# Minibinder variants against large ribosomal subunit protein eL33

Target, large ribosomal subunit protein eL33: MNGTIVNFRRGRHTQYPNQAIIHIDSSKSKEDAEKMLDKKVTWTTASKKEIIGKTTKAHGNSGAILARFETGLPGQCIGTKVKVE

Starting binder: SRRVLNRVDDRIEDAIDFLQETGDIRRSIRMAERTARYLRRNAPEGSRVLQESLRELRRTIRRMRRTDDVDRALDILDRFAEFVFRAIMRLQ

Modelled complex:
Amino acid sequence: MNGTIVNFRRGRHTQYPNQAIIHIDSSKSKEDAEKMLDKKVTWTTASKKEIIGKTTKAHGNSGAILARFETGLPGQCIGTKVKVE
Amino acid sequence: SRRVLNRVDDRIEDAIDFLQETGDIRRSIRMAERTARYLRRNAPEGSRVLQESLRELRRTIRRMRRTDDVDRALDILDRFAEFVFRAIMRLQ
Repeated sequence: MNGTIVNFRRGRHTQYPNQAIIHIDSSKSKEDAEKMLDKKVTWTTASKKEIIGKTTKAHGNSGAILARFETGLPGQCIGTKVKVE
Repeated sequence: SRRVLNRVDDRIEDAIDFLQETGDIRRSIRMAERTARYLRRNAPEGSRVLQESLRELRRTIRRMRRTDDVDRALDILDRFAEFVFRAIMRLQ
């Protein structure tokens, strides 16, 4: 299934470049998001390299999902698709 | 091991969210301490990854007790969450 990276996770005055907020069309509540945790997430660069992560936590109450990745994502990842398995 | 680590991760991410929202380091430490008790109860002596995670969480708690800076405490917790994340990824 596909999701969209909508932002990086932010701390009080820092960004976490290896943590991203993901929207999935079928995830519209906190309960929906909780069913999609501990799933593999793959972001693919323009050069076809894969950056692997996992879904970790429901983010907010509207179905957004936090994911943590093995390496930092470039800023151009915002608005792009990820595969969620 | 994976199930226990995912439960630990969930509880630590709750503590991070709580600390971000409230700035209450003392209560965040208590949340981490409860997580350490859970991990101890579910970390058999033969599980190297769970025993290492318990030692790292105890170290994390000690570091949090030594600061009154919320941003420092958040960094300390996030580093432990990263440790658990990497442990989980190696189990795949």

All structures and outcomes here are computed predictions, not measurements.

## 1. Q20E/E82W

Q20E/E82W ranks lower than the starting binder, which serves as the template. In the template, binder Gln20 (helix 1) hydrogen-bonds to target Arg12 and the Arg10 backbone, while binder Glu82 (helix 4) engages target Asn18 and Arg68. The design has no reliable pose. Losing the Arg68 salt bridge is a plausible cause, but neither mutation is tested alone.

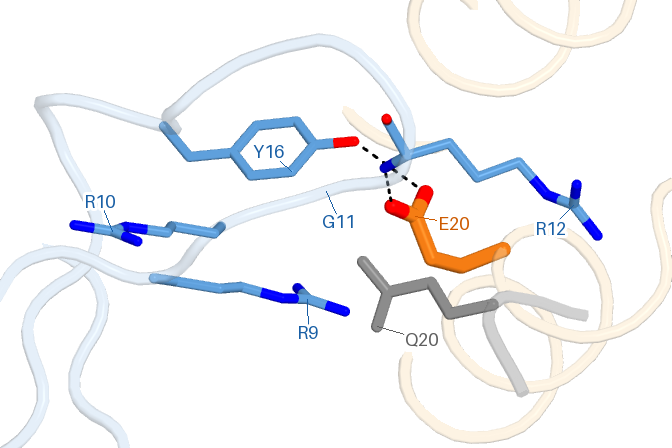
Q20E near target Arg10 and Arg12, with the old side chain gray, the new one orange and target residues blue. Dashes in these pictures mark polar contacts in a single prediction; a bond that most other predictions lack is treated as absent in the text.

## 2. D14Y/D78Y

With D14Y/D78Y, computed binding goes down. Binder Asp14 forms a salt bridge with target Lys57, and binder Asp78 pairs with target Arg68 while contacting Tyr16 and Gln19. Bulky, neutral tyrosines cannot replace these charge pairs, which may explain why the design's placement is uncertain.

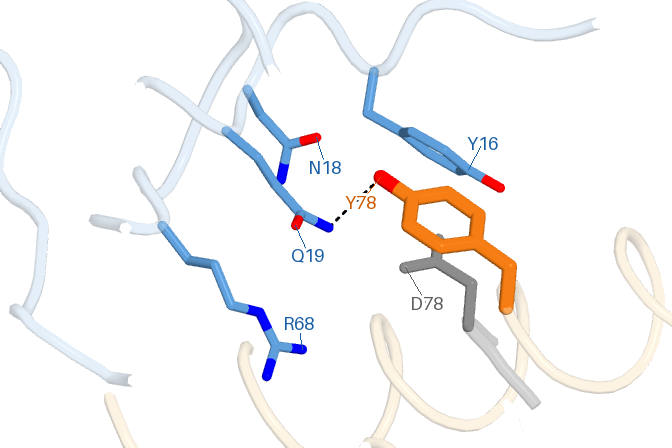
D78Y with target Tyr16, Asn18, Gln19 and Arg68.

## 3. D71Y/D78H

D71Y/D78H is expected to reduce affinity. Binder Asp71 rests against target His13 and hydrogen-bonds to it, and histidine at binder position 78 removes the negative charge facing target Arg68. Either change could be responsible, and the new contacts cannot be assigned.

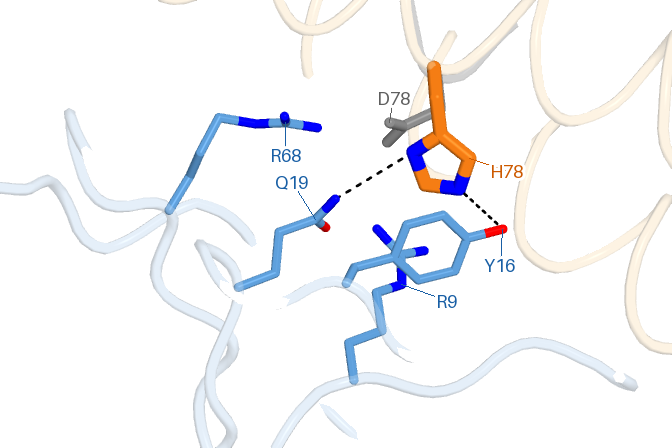
D78H with target Arg9, Tyr16, Gln19 and Arg68.

## 4. A81W

A81W ranks below the template. Binder Ala81, on helix 4, only grazes target Arg68, and the tryptophan design has no dependable pose. The large ring may crowd this arginine, the partner of binder Glu13, Asp78 and Glu82.

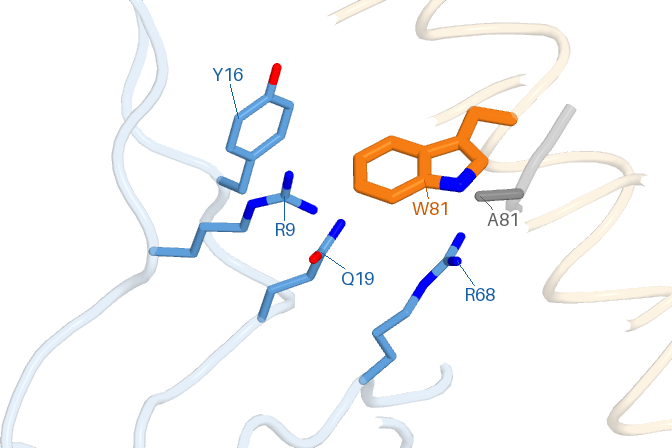
A81W with target Arg9, Tyr16, Gln19 and Arg68.

## 5. D14L

D14L leaves computed binding about level and is not retained. Binder Leu14 gives up the salt bridge to target Lys57 and finds no lasting contact. Binder Asp9 gains a salt bridge with target Lys54, perhaps offsetting the loss.

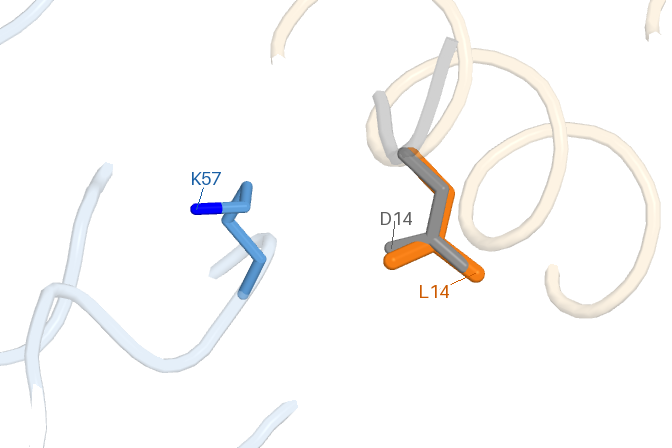
D14L with target Lys57.

## 6. D9R

Computed binding goes down with D9R. Binder Asp9, on helix 1, only brushes target Lys54 and Thr56. The arginine design cannot be placed reliably, possibly because it brings positive charge toward a basic surface.

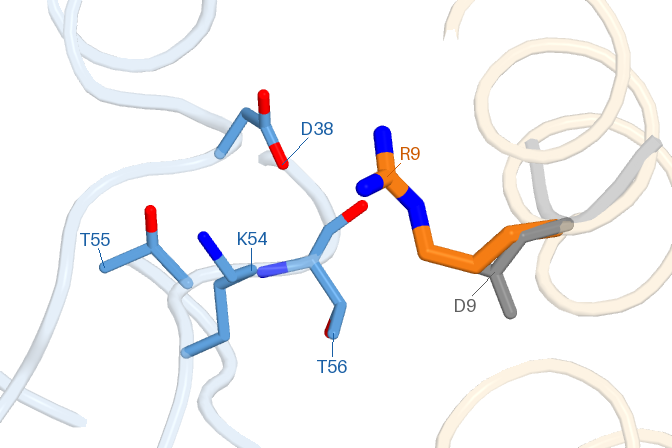
D9R with target Asp38, Lys54 and Thr56.

## 7. D71Q/R86M

The D71Q/R86M design ranks lower. In the template, binder Asp71 hydrogen-bonds to target His13, and binder Arg86 to the backbone of target Glu70. A methionine side chain cannot donate the latter bond, but the pose is uncertain and the mutations' effects cannot be separated.

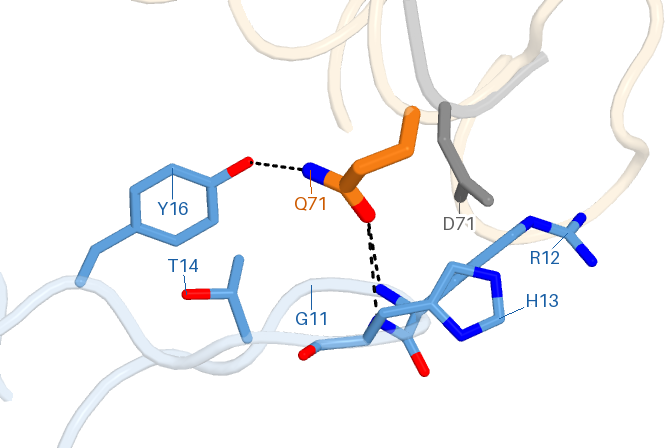
D71Q with target Arg12, His13 and Tyr16.

## 8. D78K

Reduced affinity is expected from D78K. It reverses the charge of binder Asp78, which lies against target Tyr16, hydrogen-bonds to Gln19 and pairs with Arg68. No trustworthy pose emerges. This single mutation suggests that the aspartate itself matters, consistent with designs 2 and 3.

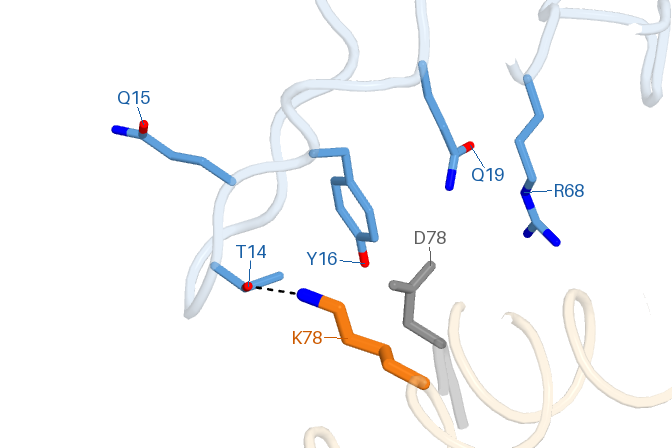
D78K with target Tyr16, Gln19 and Arg68.

## 9. D17E

D17E ranks about the same, so the starting binder remains the template. Binder Asp17 forms salt bridges with target Arg9 and Lys57, whereas the longer glutamate merely lies against Lys57. Binder Asp10 now pairs with that lysine and may compensate.

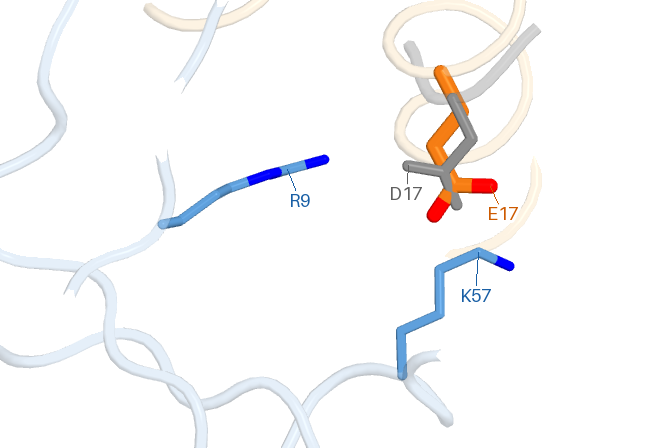
D17E with target Arg9 and Lys57.

## 10. D9M/E45P

With D9M/E45P, computed binding goes up, and both mutations enter the template. Binder Met9 settles against target Thr56, which aspartate scarcely reaches. Binder Glu13 gains packing and a hydrogen bond with that threonine, and binder Asp14 leans on target Lys57, although binder Val70 loses touch with target Arg12.

Binder loop position 45 has no persistent target contact before or after. Closer packing along helix 1 or a loop stiffened by proline could each contribute.

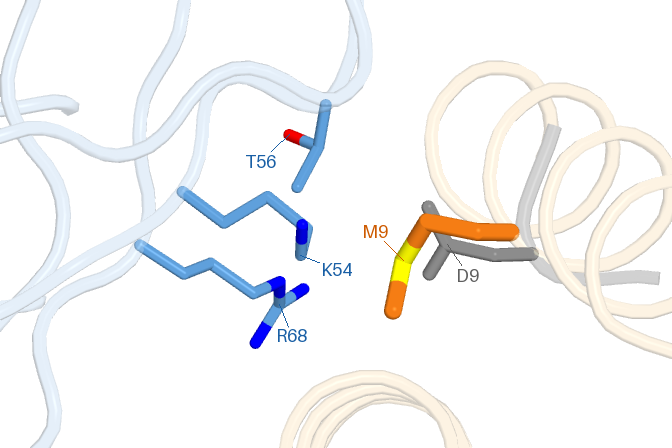
D9M with target Lys54, Thr56 and Arg68.

## 11. A81D/E82Q

A81D/E82Q ranks far below the new template. It neutralizes binder Glu82, the partner of target Asn18 and Arg68, and puts an acid at binder position 81, where alanine only skims that arginine. The pose is unresolved, and the relocated charge apparently cannot stand in for the original, although either mutation may do the damage.

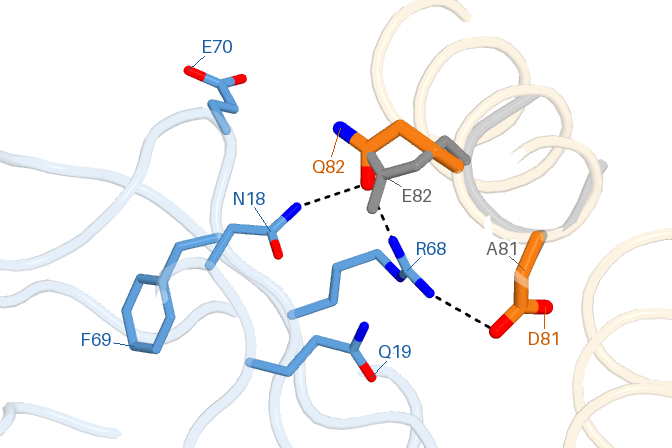
A81D/E82Q with target Asn18, Gln19 and Arg68.

## 12. D75M

D75M is expected to enhance affinity and is carried forward. Neither aspartate nor methionine at this helix 4 position contacts the target consistently, and binder Gln20 loses its packing against target Gly11. The contacts do not explain the gain.

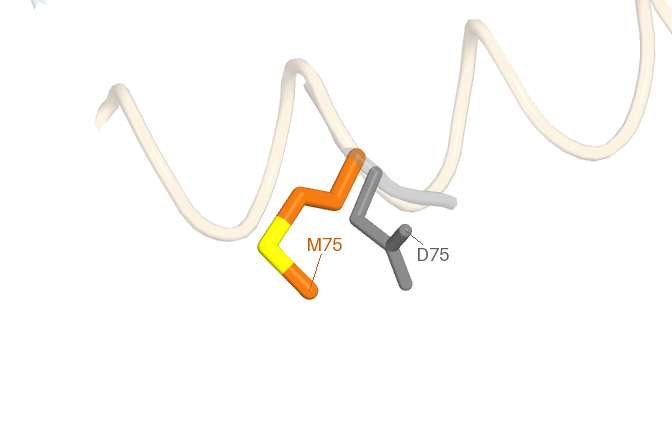
D75M, with no target residue close enough to draw.

## 13. E52R

E52R leaves the ranking essentially unchanged and is not kept. Binder position 52, on helix 3, holds no target contact with either side chain, which probably explains why charge reversal is tolerated.

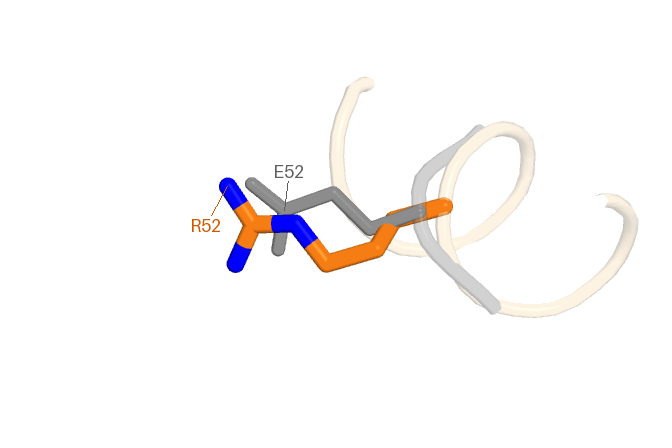
E52R, with no target residue within drawing range.

## 14. F85E/M89A

Computed binding goes down sharply with F85E/M89A. On helix 4, binder Phe85 lies against target Arg68, Phe69 and Glu70, and binder Met89 against target Lys54 and Glu70. The design lacks a credible pose. Exchanging large nonpolar side chains for a charged one and a small one probably dismantles this patch, though their separate shares are unknown.

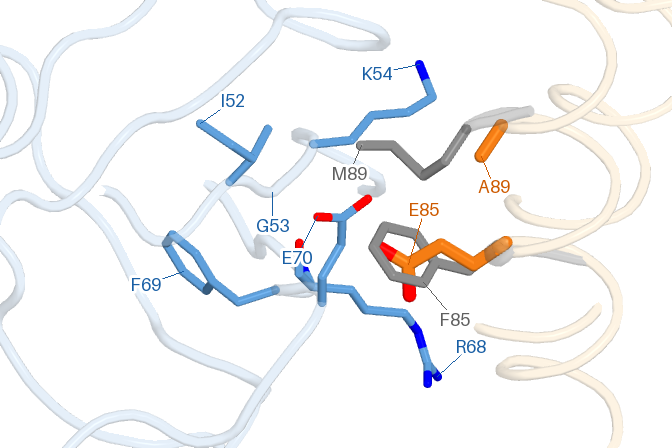
F85E/M89A laid onto the template's pose, with target Lys54, Arg68, Phe69 and Glu70.

## 15. Q20I/D78F

Q20I/D78F is expected to reduce affinity greatly. In the template, binder Gln20 hydrogen-bonds to target Tyr16, and binder Asp78 still engages target Tyr16, Gln19 and Arg68. The new contacts are uncertain, but nonpolar side chains cannot reproduce the polar ones. The result fits the other replacements of binder Asp78 without ruling out a cost from Q20I.

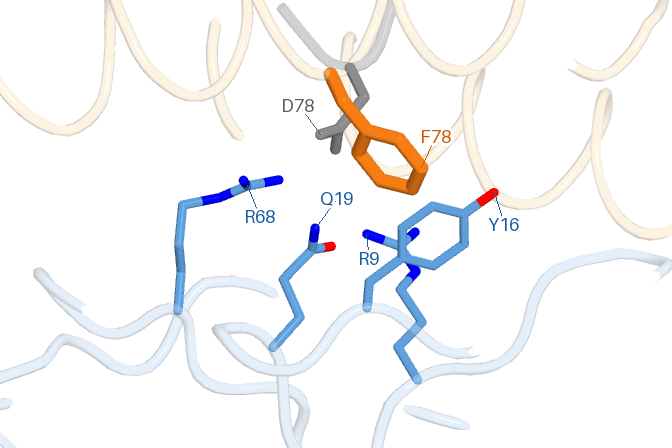
D78F with target Arg9, Tyr16, Gln19 and Arg68.

## 16. D10Q

D10Q ranks far higher and joins the template. Binder Asp10, on helix 1, makes only glancing contact with target Thr56 and Lys57, whereas glutamine packs against target Leu37. A longer, neutral side chain probably suits this nonpolar neighbor better. The gain comes even though binder Asp14 stops packing against target Lys57.

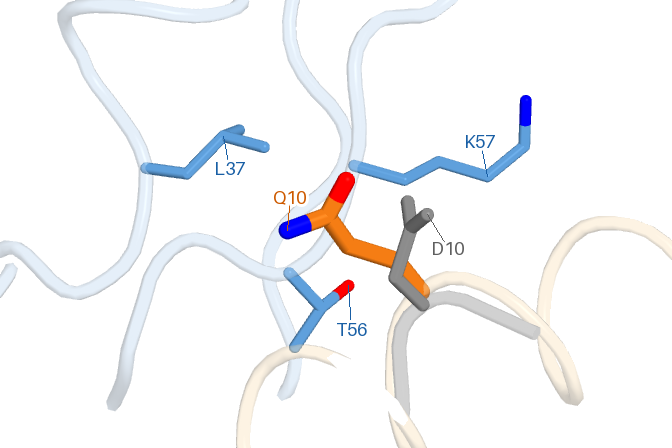
D10Q with target Leu37, Thr56 and Lys57.

## 17. N6F

N6F lowers computed binding and is not retained. Binder Asn6, on helix 1, touches target Asp38 and hydrogen-bonds to it. Phenylalanine spreads across target Leu37, Asp38 and Thr56 but forfeits that bond. The broader packing seemingly cannot repay depriving a carboxylate of its polar partner.

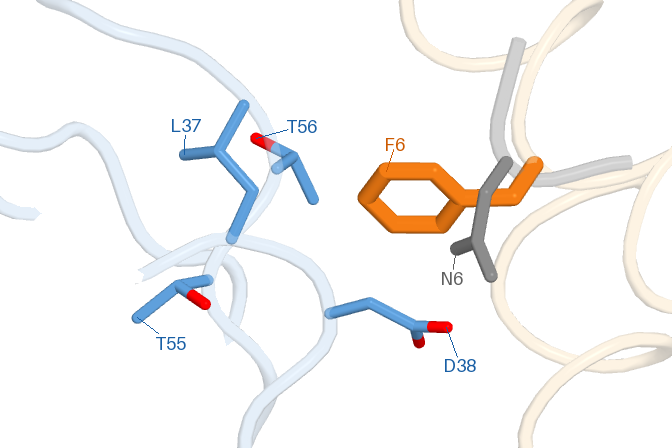
N6F with target Leu37, Asp38 and Thr56.

## Final design and target preferences

Design 16 is the best overall, carrying D9M/D10Q/E45P/D75M and ranking far above the start, with a confidently predicted interface.

Final sequence: SRRVLNRVMQRIEDAIDFLQETGDIRRSIRMAERTARYLRRNAPPGSRVLQESLRELRRTIRRMRRTDDVDRALMILDRFAEFVFRAIMRLQ

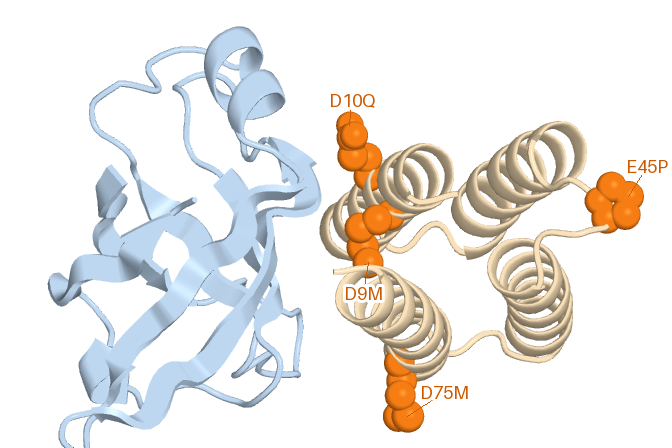
The final complex, with the target pale blue, the binder pale orange and the D9M/D10Q/E45P/D75M side chains as orange spheres.

The predictions favor a binder whose helices 1 and 4 present acids to the target's basic residues. Binder Glu13, Asp78 and Glu82 surround target Arg68, and every design replacing either of the last two ranks lower. The acids at binder positions 14 and 17 are more forgiving, tolerating leucine and glutamate, respectively.

Where acids make little contact, neutral residues can fare better: glutamine at binder position 10 against target Leu37, methionine at binder position 75, and methionine at binder position 9 against target Thr56, the last tested only with E45P. The predictions also favor a hydrogen-bond donor at binder position 6 and a small residue at 81. Paired mutations suggest keeping large nonpolar side chains at binder positions 85 and 89, and polar ones at 20, 71 and 86.

The changes to avoid, as modelled, are positive charge at binder position 9 or 78, aromatic bulk at 6, 78 or 81, and any loss of the charge pairs around target Arg68.